Nanobody design against ZapD from Thioalkalivibrio

Target, the cell division protein ZapD: MSQSLTFEQPLHERVRLLLRLEALNARFGDALESGRAFDHHEALVSLVDIYALVTRVDIKRELMGEIERQTVNLTRLANQPGIDADRFRETMDAQKRLHDALEEQAGALDHRVRGSEFFSSVRQRMALPGGAFDFDLPIYHYWLAQPNQARTELLLEWFQPLNTVAEATAQVLRYMRHSGNAEPVTAEDGYFERNLDTAHAWQLIRVTVDPALGVYPEISGGRQRFTVRFFAPGDFRERPVPAHVDVPFRLCCCAI

Starting nanobody: EVQLVESGGGLVQAGDSLRLSCTASGRISDVFKAAWFRQAPGKEREFVSVISLQTGGTDYADSVRGRFSISADSAKNTVYLQMNSLKPEDTAVYYCAVSRFFRFSFGGSQSQYDHWGQGTQVTVSS

Structure prediction before any mutation:
Amino acid sequence: MSQSLTFEQPLHERVRLLLRLEALNARFGDALESGRAFDHHEALVSLVDIYALVTRVDIKRELMGEIERQTVNLTRLANQPGIDADRFRETMDAQKRLHDALEEQAGALDHRVRGSEFFSSVRQRMALPGGAFDFDLPIYHYWLAQPNQARTELLLEWFQPLNTVAEATAQVLRYMRHSGNAEPVTAEDGYFERNLDTAHAWQLIRVTVDPALGVYPEISGGRQRFTVRFFAPGDFRERPVPAHVDVPFRLCCCAI
Amino acid sequence: EVQLVESGGGLVQAGDSLRLSCTASGRISDVFKAAWFRQAPGKEREFVSVISLQTGGTDYADSVRGRFSISADSAKNTVYLQMNSLKPEDTAVYYCAVSRFFRFSFGGSQSQYDHWGQGTQVTVSS
């Protein structure tokens, strides 16, 4: 079904981190393309959040570790019948190139923003209730009034050190998402559960549902067992209620 | 400002090979990835191939995978598309495009690319 909504439950903190980074990168890109001052404010908000996320953890080490883990698991899969040898080689080459690029990248990821008084001032004001008002930060008001091209160039300059991290994040998640077999299932009386074979290192649960059904899933559990419960949100003014109907959905449990 | 010039297009027969080049000039230090798109008469412009200039990673549309190969020569600021085993269905104007940042996914959407070349015609006769 091409008109569907996918919900993802990470089973590890590393995967949770990567999903958050992917979402923030997408918001930055969407906001940057618009060219309007309001949207460039949102692009900057996203960029501040990305840097807050990636400076709190050693994201390069996390990504290199995940690439190494995926490489081992992909090699095991290559011993199975029906594997496309050309696609496998391409994947292994890509994994090595990403790993090497991350390893070779010098300096702290935030080096272009760390010394910027302007970036720091905006970041500080974004933490305050009411946001950045022009009377509190005239330089920011002035920047928003600049031509689209000038704002775009500065935002891209600040983003540049994140390109390899963003590429590696997307590639790691792509392999993870494609590692599972999507299957049609039904949540009887709005409920579904499954044990996960401990012989696999399960990373991500993906649930895809037709949003026209008027329900949404909550995914719970861990690497050994998970549940999916569907709820009807109504008009968003009251507590959602459990869906007491059979809900067809597609399930993908990702092990790579 | 980045300027892109494609070359290498022409008329060939089915089964032949052709190599397209895309040479970048201007402010090229900001370019993160380069791609080829193509547009056949009466059809939408479609993704062909992409290369990351940071990692060397590549991806291809399913219709050309195994037949086409993308590469880059950073010393010459040039990206190549080697097209082997050409088919009449490959007839199109081929466009080079670049992007200054990674967005969403590796490759596929035209909206990811902010500079485009003028295009070069490839015609494959049967």
């Amino acid at each position: 079904m091409s008109q569907s909504l996918t919900f993802e439950q990470p089973l590890h903190e590393r995967v949770r981190l990567l999903l958050r980074l992917e979402a923030l990168n997408a918001r930055f890109g969407d906001a940057l393309e618009s060219g309007r001052a309001f949207d460039h404010h949102e692009a900057l908000v996203s960029l501040v959040d990305i840097y807050a996320l990636v400076t709190r953890v050693d994201i390069k080490r996390e990504l290199m570790g995940e690439i190494e883990r995926q490489t081992v698991n992909l090699t095991r899969l290559a011993n199975q019948p029906g594997i496309d040898a050309d696609r496998f080689r391409e994947t292994m080459d890509a994994q090595k190139r990403l790993h090497d690029a991350l390893e070779e990248q010098a300096g702290a990821l935030d080096h272009r923003v760390r010394g910027s008084e302007f970036f720091s001032s905006v970041r500080q004001r974004m933490a305050l209730p009411g946001g950045a008002f022009d009377f509190d930060l005239p330089i920011y008001h002035y920047w928003l009034a600049q031509p689209n091209q000038a704002r775009t160039e500065l935002l891209l300059e600040w983003f540049q050190p994140l390109n390899t991290v963003a590429e590696a994040t997307a590639q790691v998640l792509r392999y993870m998402r494609h590692s599972g077999n999507a299957e049609p299932v039904t949540a009887e009386d709005g409920y579904f559960e499954r044990n996960l074979d401990t012989a696999h290192a399960w990373q991500l649960i993906r649930v895809t549902v037709d949003p026209a059904l008027g329900v949404y899933p909550e995914i719970s559990g861990g690497r050994q067992r998970f549940t999916v419960r569907f709820f009807a949100p109504g008009d968003f003014r009251e507590r959602p209620v459990p869906a007491h109907v059979d809900v067809p959905f597609r399930l993908c449990c990702c092990a790579i | 400002e980045v300027q892109l010039v494609e070359s290498g297009g022409g008329l060939v027969q089915a089964g032949d090979s052709l190599r397209l080049s895309c040479t970048a000039s201007g402010r090229i230090s900001d370019v993160f990835k380069a791609a080829w798109f193509r547009q056949a008469p009466g059809k939408e412009r479609e993704f062909v191939s992409v290369i990351s200039l940071q990692t060397g990673g590549t991806d291809y549309a399913d219709s050309v995978r195994g037949r086409f190969s993308i590469s880059a020569d950073s010393a010459k600021n040039t990206v190549y598309l080697q097209m082997n085993s050409l088919k009449p269905e490959d007839t199109a104007v081929y466009y080079c495009a670049v992007s200054r940042f990674f967005r969403f996914s590796f490759g596929g959407s035209q909206s990811q690319y902010d500079h485009w070349g003028q295009g070069t015609q490839v015609t494959v006769s049967s």

The site lay on ZapD's helices and mixed hydrophobic residues (L32, L98, L156, F159) with acidic ones (D30, E33, E153, E167). The binder's CDR3 reached it through R100, F101, F102 and R103, while S52 and T55 in CDR2 hydrogen-bonded to target E167. Numbering is sequential along each chain, not an antibody scheme, and every substitution was in the binder. All structures and binding outcomes here are computed predictions, not measurements.

Step 1. G56P with S111A ranked far lower than the starting design. G56 in CDR2 had only grazed target R97, and S111 in CDR3 had grazed target E33. The variant had no reliable pose. Proline may have restricted a turn that needed glycine's flexibility, but the two substitutions were not separated.

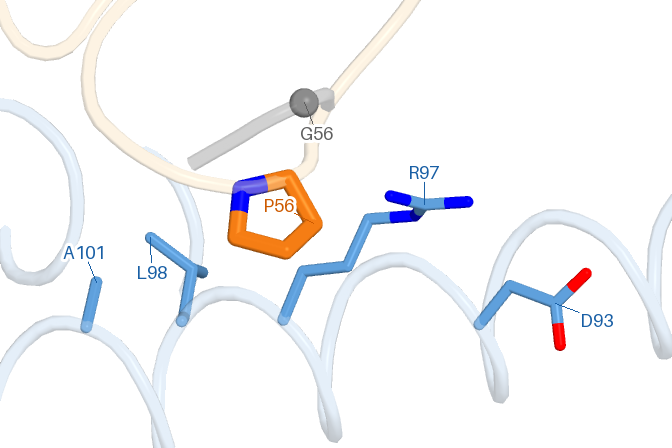
G56P laid onto the earlier pose near target D93, R97, L98 and A101, with the old side chain gray, the new one orange and target residues blue. These views use one predicted model apiece and draw its polar contacts as dashes; a bond that most other predictions lack is treated as absent in the text.

Step 2. T55W with R103Y was predicted to impair binding. T55 had rested against target R97, L98 and E167, hydrogen-bonding to the last, and R103 had formed salt bridges with target D30 and E33. No dependable pose emerged. Crowding by tryptophan or loss of the positive charge could each have contributed.

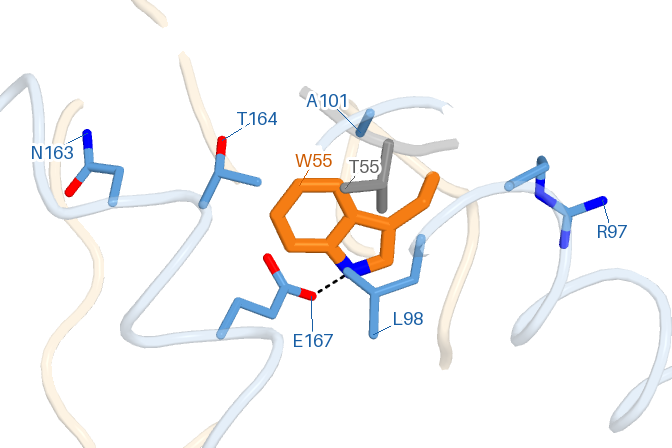
T55W near target R97, L98 and E167.

Step 3. S52D with F101P gave a much poorer predicted binder, whose placement was uncertain. Aspartate put a negative charge where S52 had bonded to target E167. Proline removed the ring that had covered target F28, G29, L32, L156 and F159. Both were plausible causes.

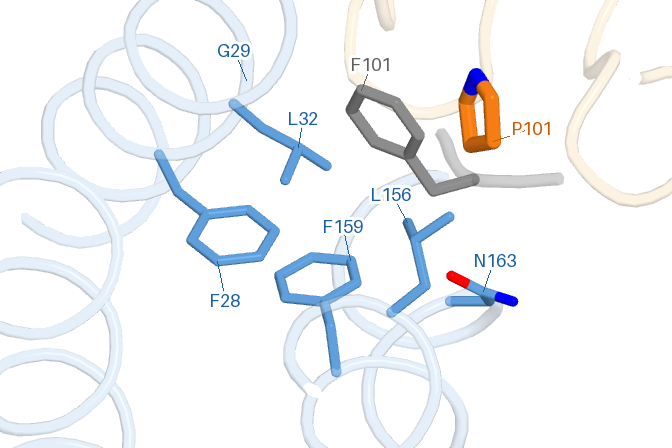
F101P beside target F28, L32, L156 and F159.

Step 4. A34T with G57I ranked far higher and became the working design. Position 34 in CDR1 made no consistent target contact before or after. G57 had only brushed target R97, whereas isoleucine lay against A94, L98 and Q171. The added nonpolar packing was the likelier explanation, although this step could not exclude a contribution from T34.

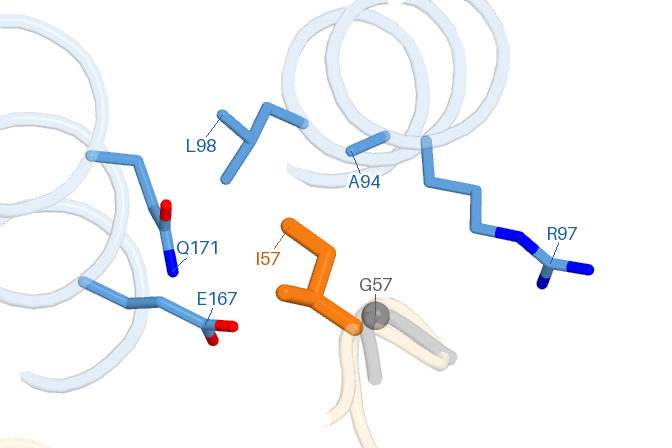
G57I among target A94, R97, L98 and Q171.

Step 5. T55M with I57G was predicted to be highly damaging. Methionine lacked the hydroxyl suited to T55's hydrogen bond with target E167, and glycine gave up the isoleucine's packing on A94, L98 and Q171. The model could not place the variant reliably, and the cost could not be apportioned.

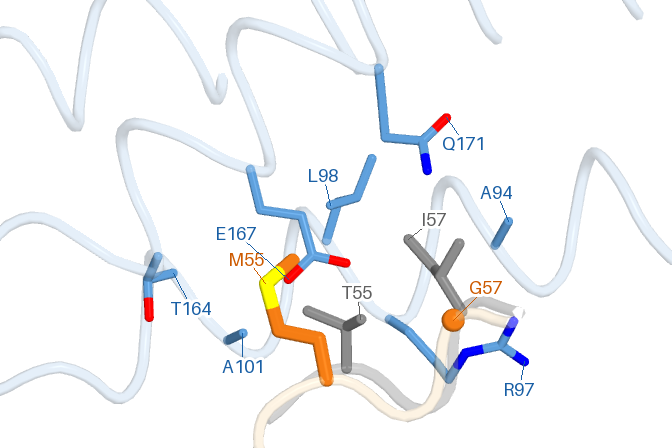
T55M and I57G near target A94, L98, E167 and Q171.

Step 6. F106R was predicted to be tolerated, ranking about level with the working design, and was not kept. The CDR3 phenylalanine had leaned on target E167, while arginine found no lasting partner. Binder F104 gained packing on target N25 and T169, and binder D30 approached the like-charged target E153. The ring at 106 appeared dispensable.

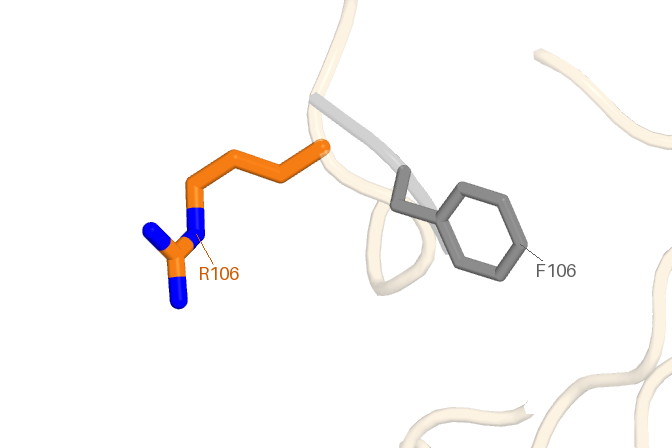
F106R, with the old binder laid onto the new pose and no target residue close enough to draw.

Step 7. F106R with D114S was predicted to improve binding, and both entered the working design. Neither new side chain held a target contact, nor had D114. Binder F101 gained packing on target E33 and F104 on A170, while binder D30 again neared E153. Since F106R alone had been neutral, the gain pointed to D114S or the combination. Removing a negative charge may have suited this acidic site, but no direct contact explained it.

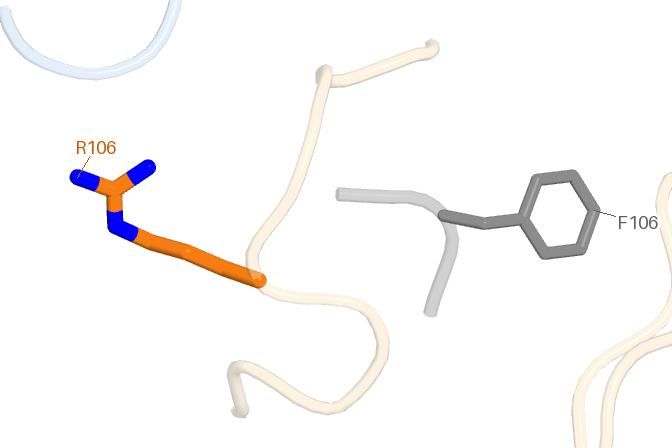
F106R on the new pose with the old binder overlaid, and no target residue near enough to show.

Step 8. S52A with F104I ranked lower. Alanine lost the hydrogen bond to target E167. F104 had spread over target E22, N25, A166, T169 and A170, with a backbone hydrogen bond to N25, but isoleucine reached only E22 and A170. Either the missing hydroxyl or the smaller surface could have been responsible.

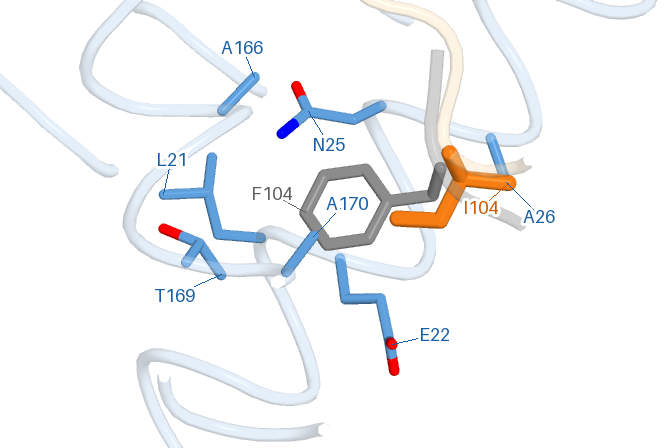
F104I near target E22, N25, T169 and A170.

Step 9. I57T alone was predicted to be very harmful. Threonine gained a hydrogen bond to target E167 but lost the packing on A94, R97, L98 and Q171. Binder F101 and R103 also stopped packing on target E33. This suggested that nonpolar bulk at 57 was worth more than another polar contact.

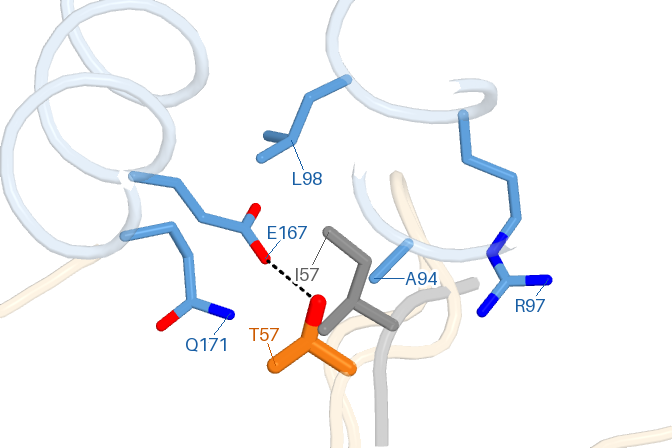
I57T near target A94, L98, E167 and Q171.

Step 10. I57H with F102L ranked far below the working design and had no trustworthy pose. A polar ring replaced the isoleucine beside target A94 and L98, and leucine replaced the phenyl ring lying on A166, E167 and A170. Given step 9, the change at 57 might have been enough, so leucine's own effect remained unknown.

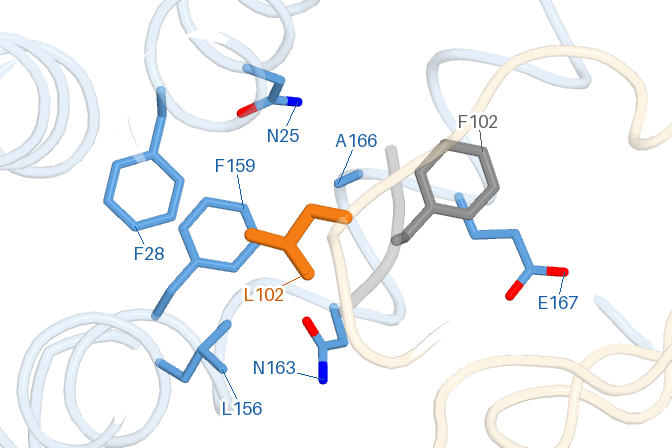
F102L near target N163, A166 and E167.

Step 11. S52H with F102N was predicted to impair binding severely. Histidine still hydrogen-bonded to target E167. Asparagine kept the backbone bond to target N163 and added another hydrogen bond there, but no longer covered A166 or A170. Binder R100 lost its backbone bond to N163, and R106 approached the like-charged target R174. Polar contacts apparently could not replace the ring's packing, though histidine's bulk may also have mattered.

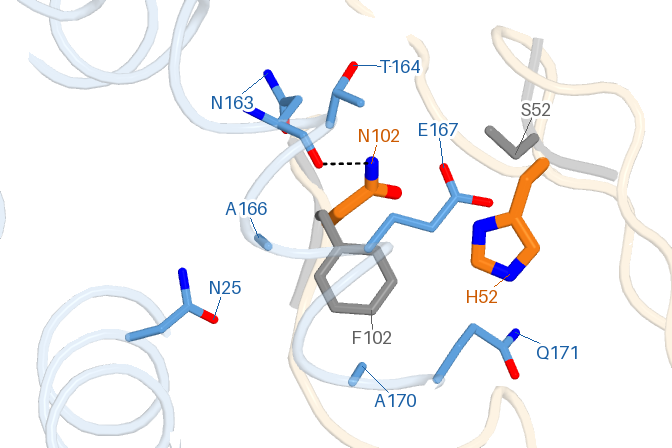
F102N and S52H around target N163, A166, E167 and A170.

Step 12. T55L with F102W made a poorer predicted binder. Leucine packed on target L98 and E167 but lost T55's hydrogen bonds to R97 and E167. Tryptophan lay against target N25, F159, N163 and A166, leaving E167 and A170 and losing the backbone bond to N163. Binder S52 also lost its bond to E167. A new salt bridge from R106 to target E33 evidently did not compensate.

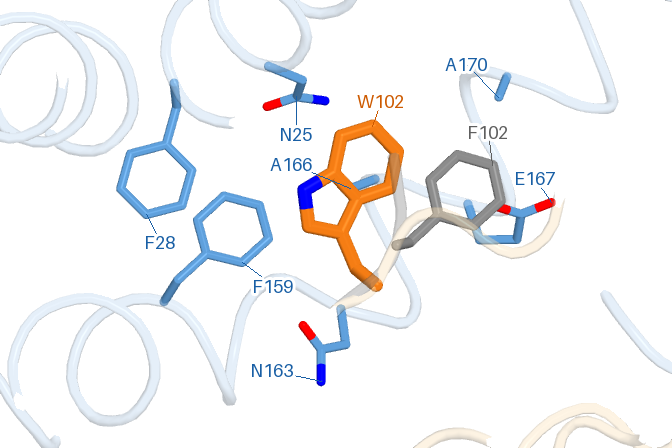
F102W among target N25, F159, N163 and A166.

Step 13. F101Y was predicted to be advantageous and joined the working design. Tyrosine no longer packed on target G29, but kept L32, E33, L156 and F159 and added a hydrogen bond to E33. Binder S111 also settled against that glutamate. The hydroxyl probably suited the acidic edge of this hydrophobic patch while the ring preserved most of its coverage.

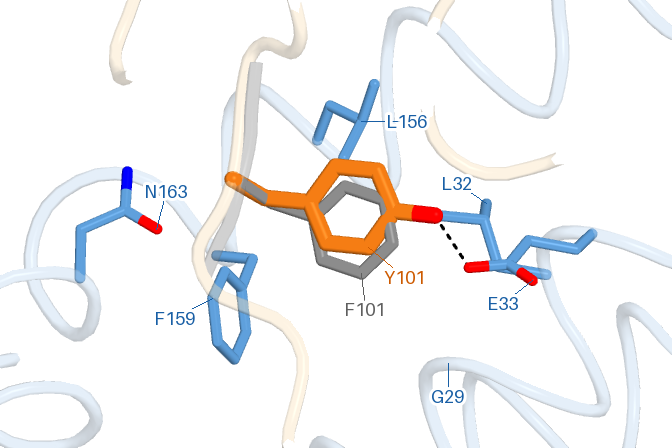
F101Y beside target L32, E33, L156 and F159.

Step 14. Q54T with T55S was predicted to be harmless, but brought no gain and was not adopted. Position 54 only skimmed the target, near A101, T164 and E167, with either side chain. Serine kept the hydrogen bond to E167 and packed on target L98, which binder I57 ceased to contact. A small hydroxyl residue seemed sufficient at 55.

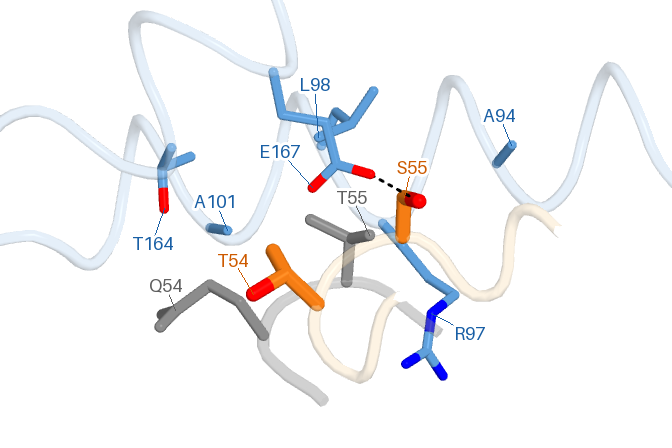
T55S and Q54T near target L98, A101, T164 and E167.

Step 15. I57R ranked far lower. Arginine abandoned the packing on target A94, L98 and Q171 and came close to the positively charged R174. Binder Y101 lost target F159, and F102 lost its backbone bond to N163. As with threonine, the loss of nonpolar packing was a likely cause, here perhaps compounded by repulsion.

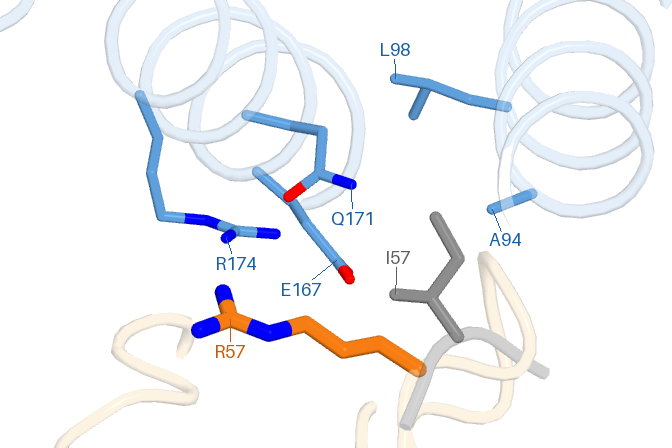
I57R near target A94, L98, Q171 and R174.

The best design was that of step 13, carrying A34T, G57I, F101Y, F106R and D114S. It ranked far above the start and had a confidently modelled interface.

Final nanobody: EVQLVESGGGLVQAGDSLRLSCTASGRISDVFKTAWFRQAPGKEREFVSVISLQTGITDYADSVRGRFSISADSAKNTVYLQMNSLKPEDTAVYYCAVSRYFRFSRGGSQSQYSHWGQGTQVTVSS

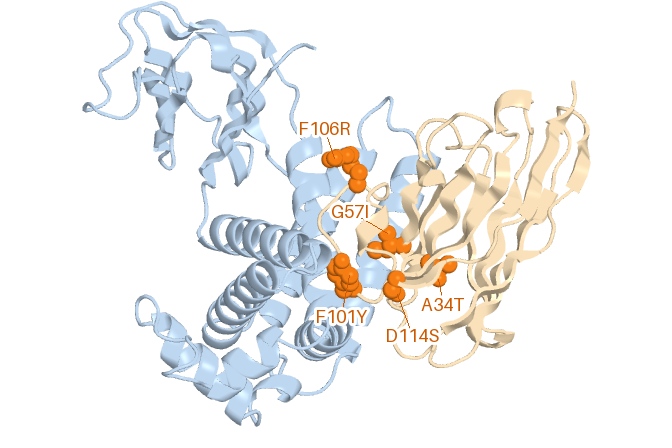
The whole final complex, with the target pale blue, the binder pale orange and side chains that differ from the start as orange spheres.

The predictions favored a branched nonpolar side chain at binder position 57, against target A94, L98 and Q171, and tyrosine at 101, covering L32, L156 and F159 while bonding to E33. They were consistent with keeping phenylalanines at 102 and 104 over the surface around target N25, A166 and A170, and small hydroxyl residues at 52 and 55 for E167, although those positions were changed only in pairs. Binder R100 and R103 supplied positive charges for target E153 and for D30 and E33, respectively. Positions 54 and 106 appeared permissive, and serine was preferred to aspartate at 114 alongside R106.

The clearest thing to avoid was a polar or charged residue at 57. On weaker, paired evidence, the predictions also disfavored proline at 56 or 101, aspartate at 52, bulky side chains at 55, and giving up aromatic packing for extra hydrogen bonds.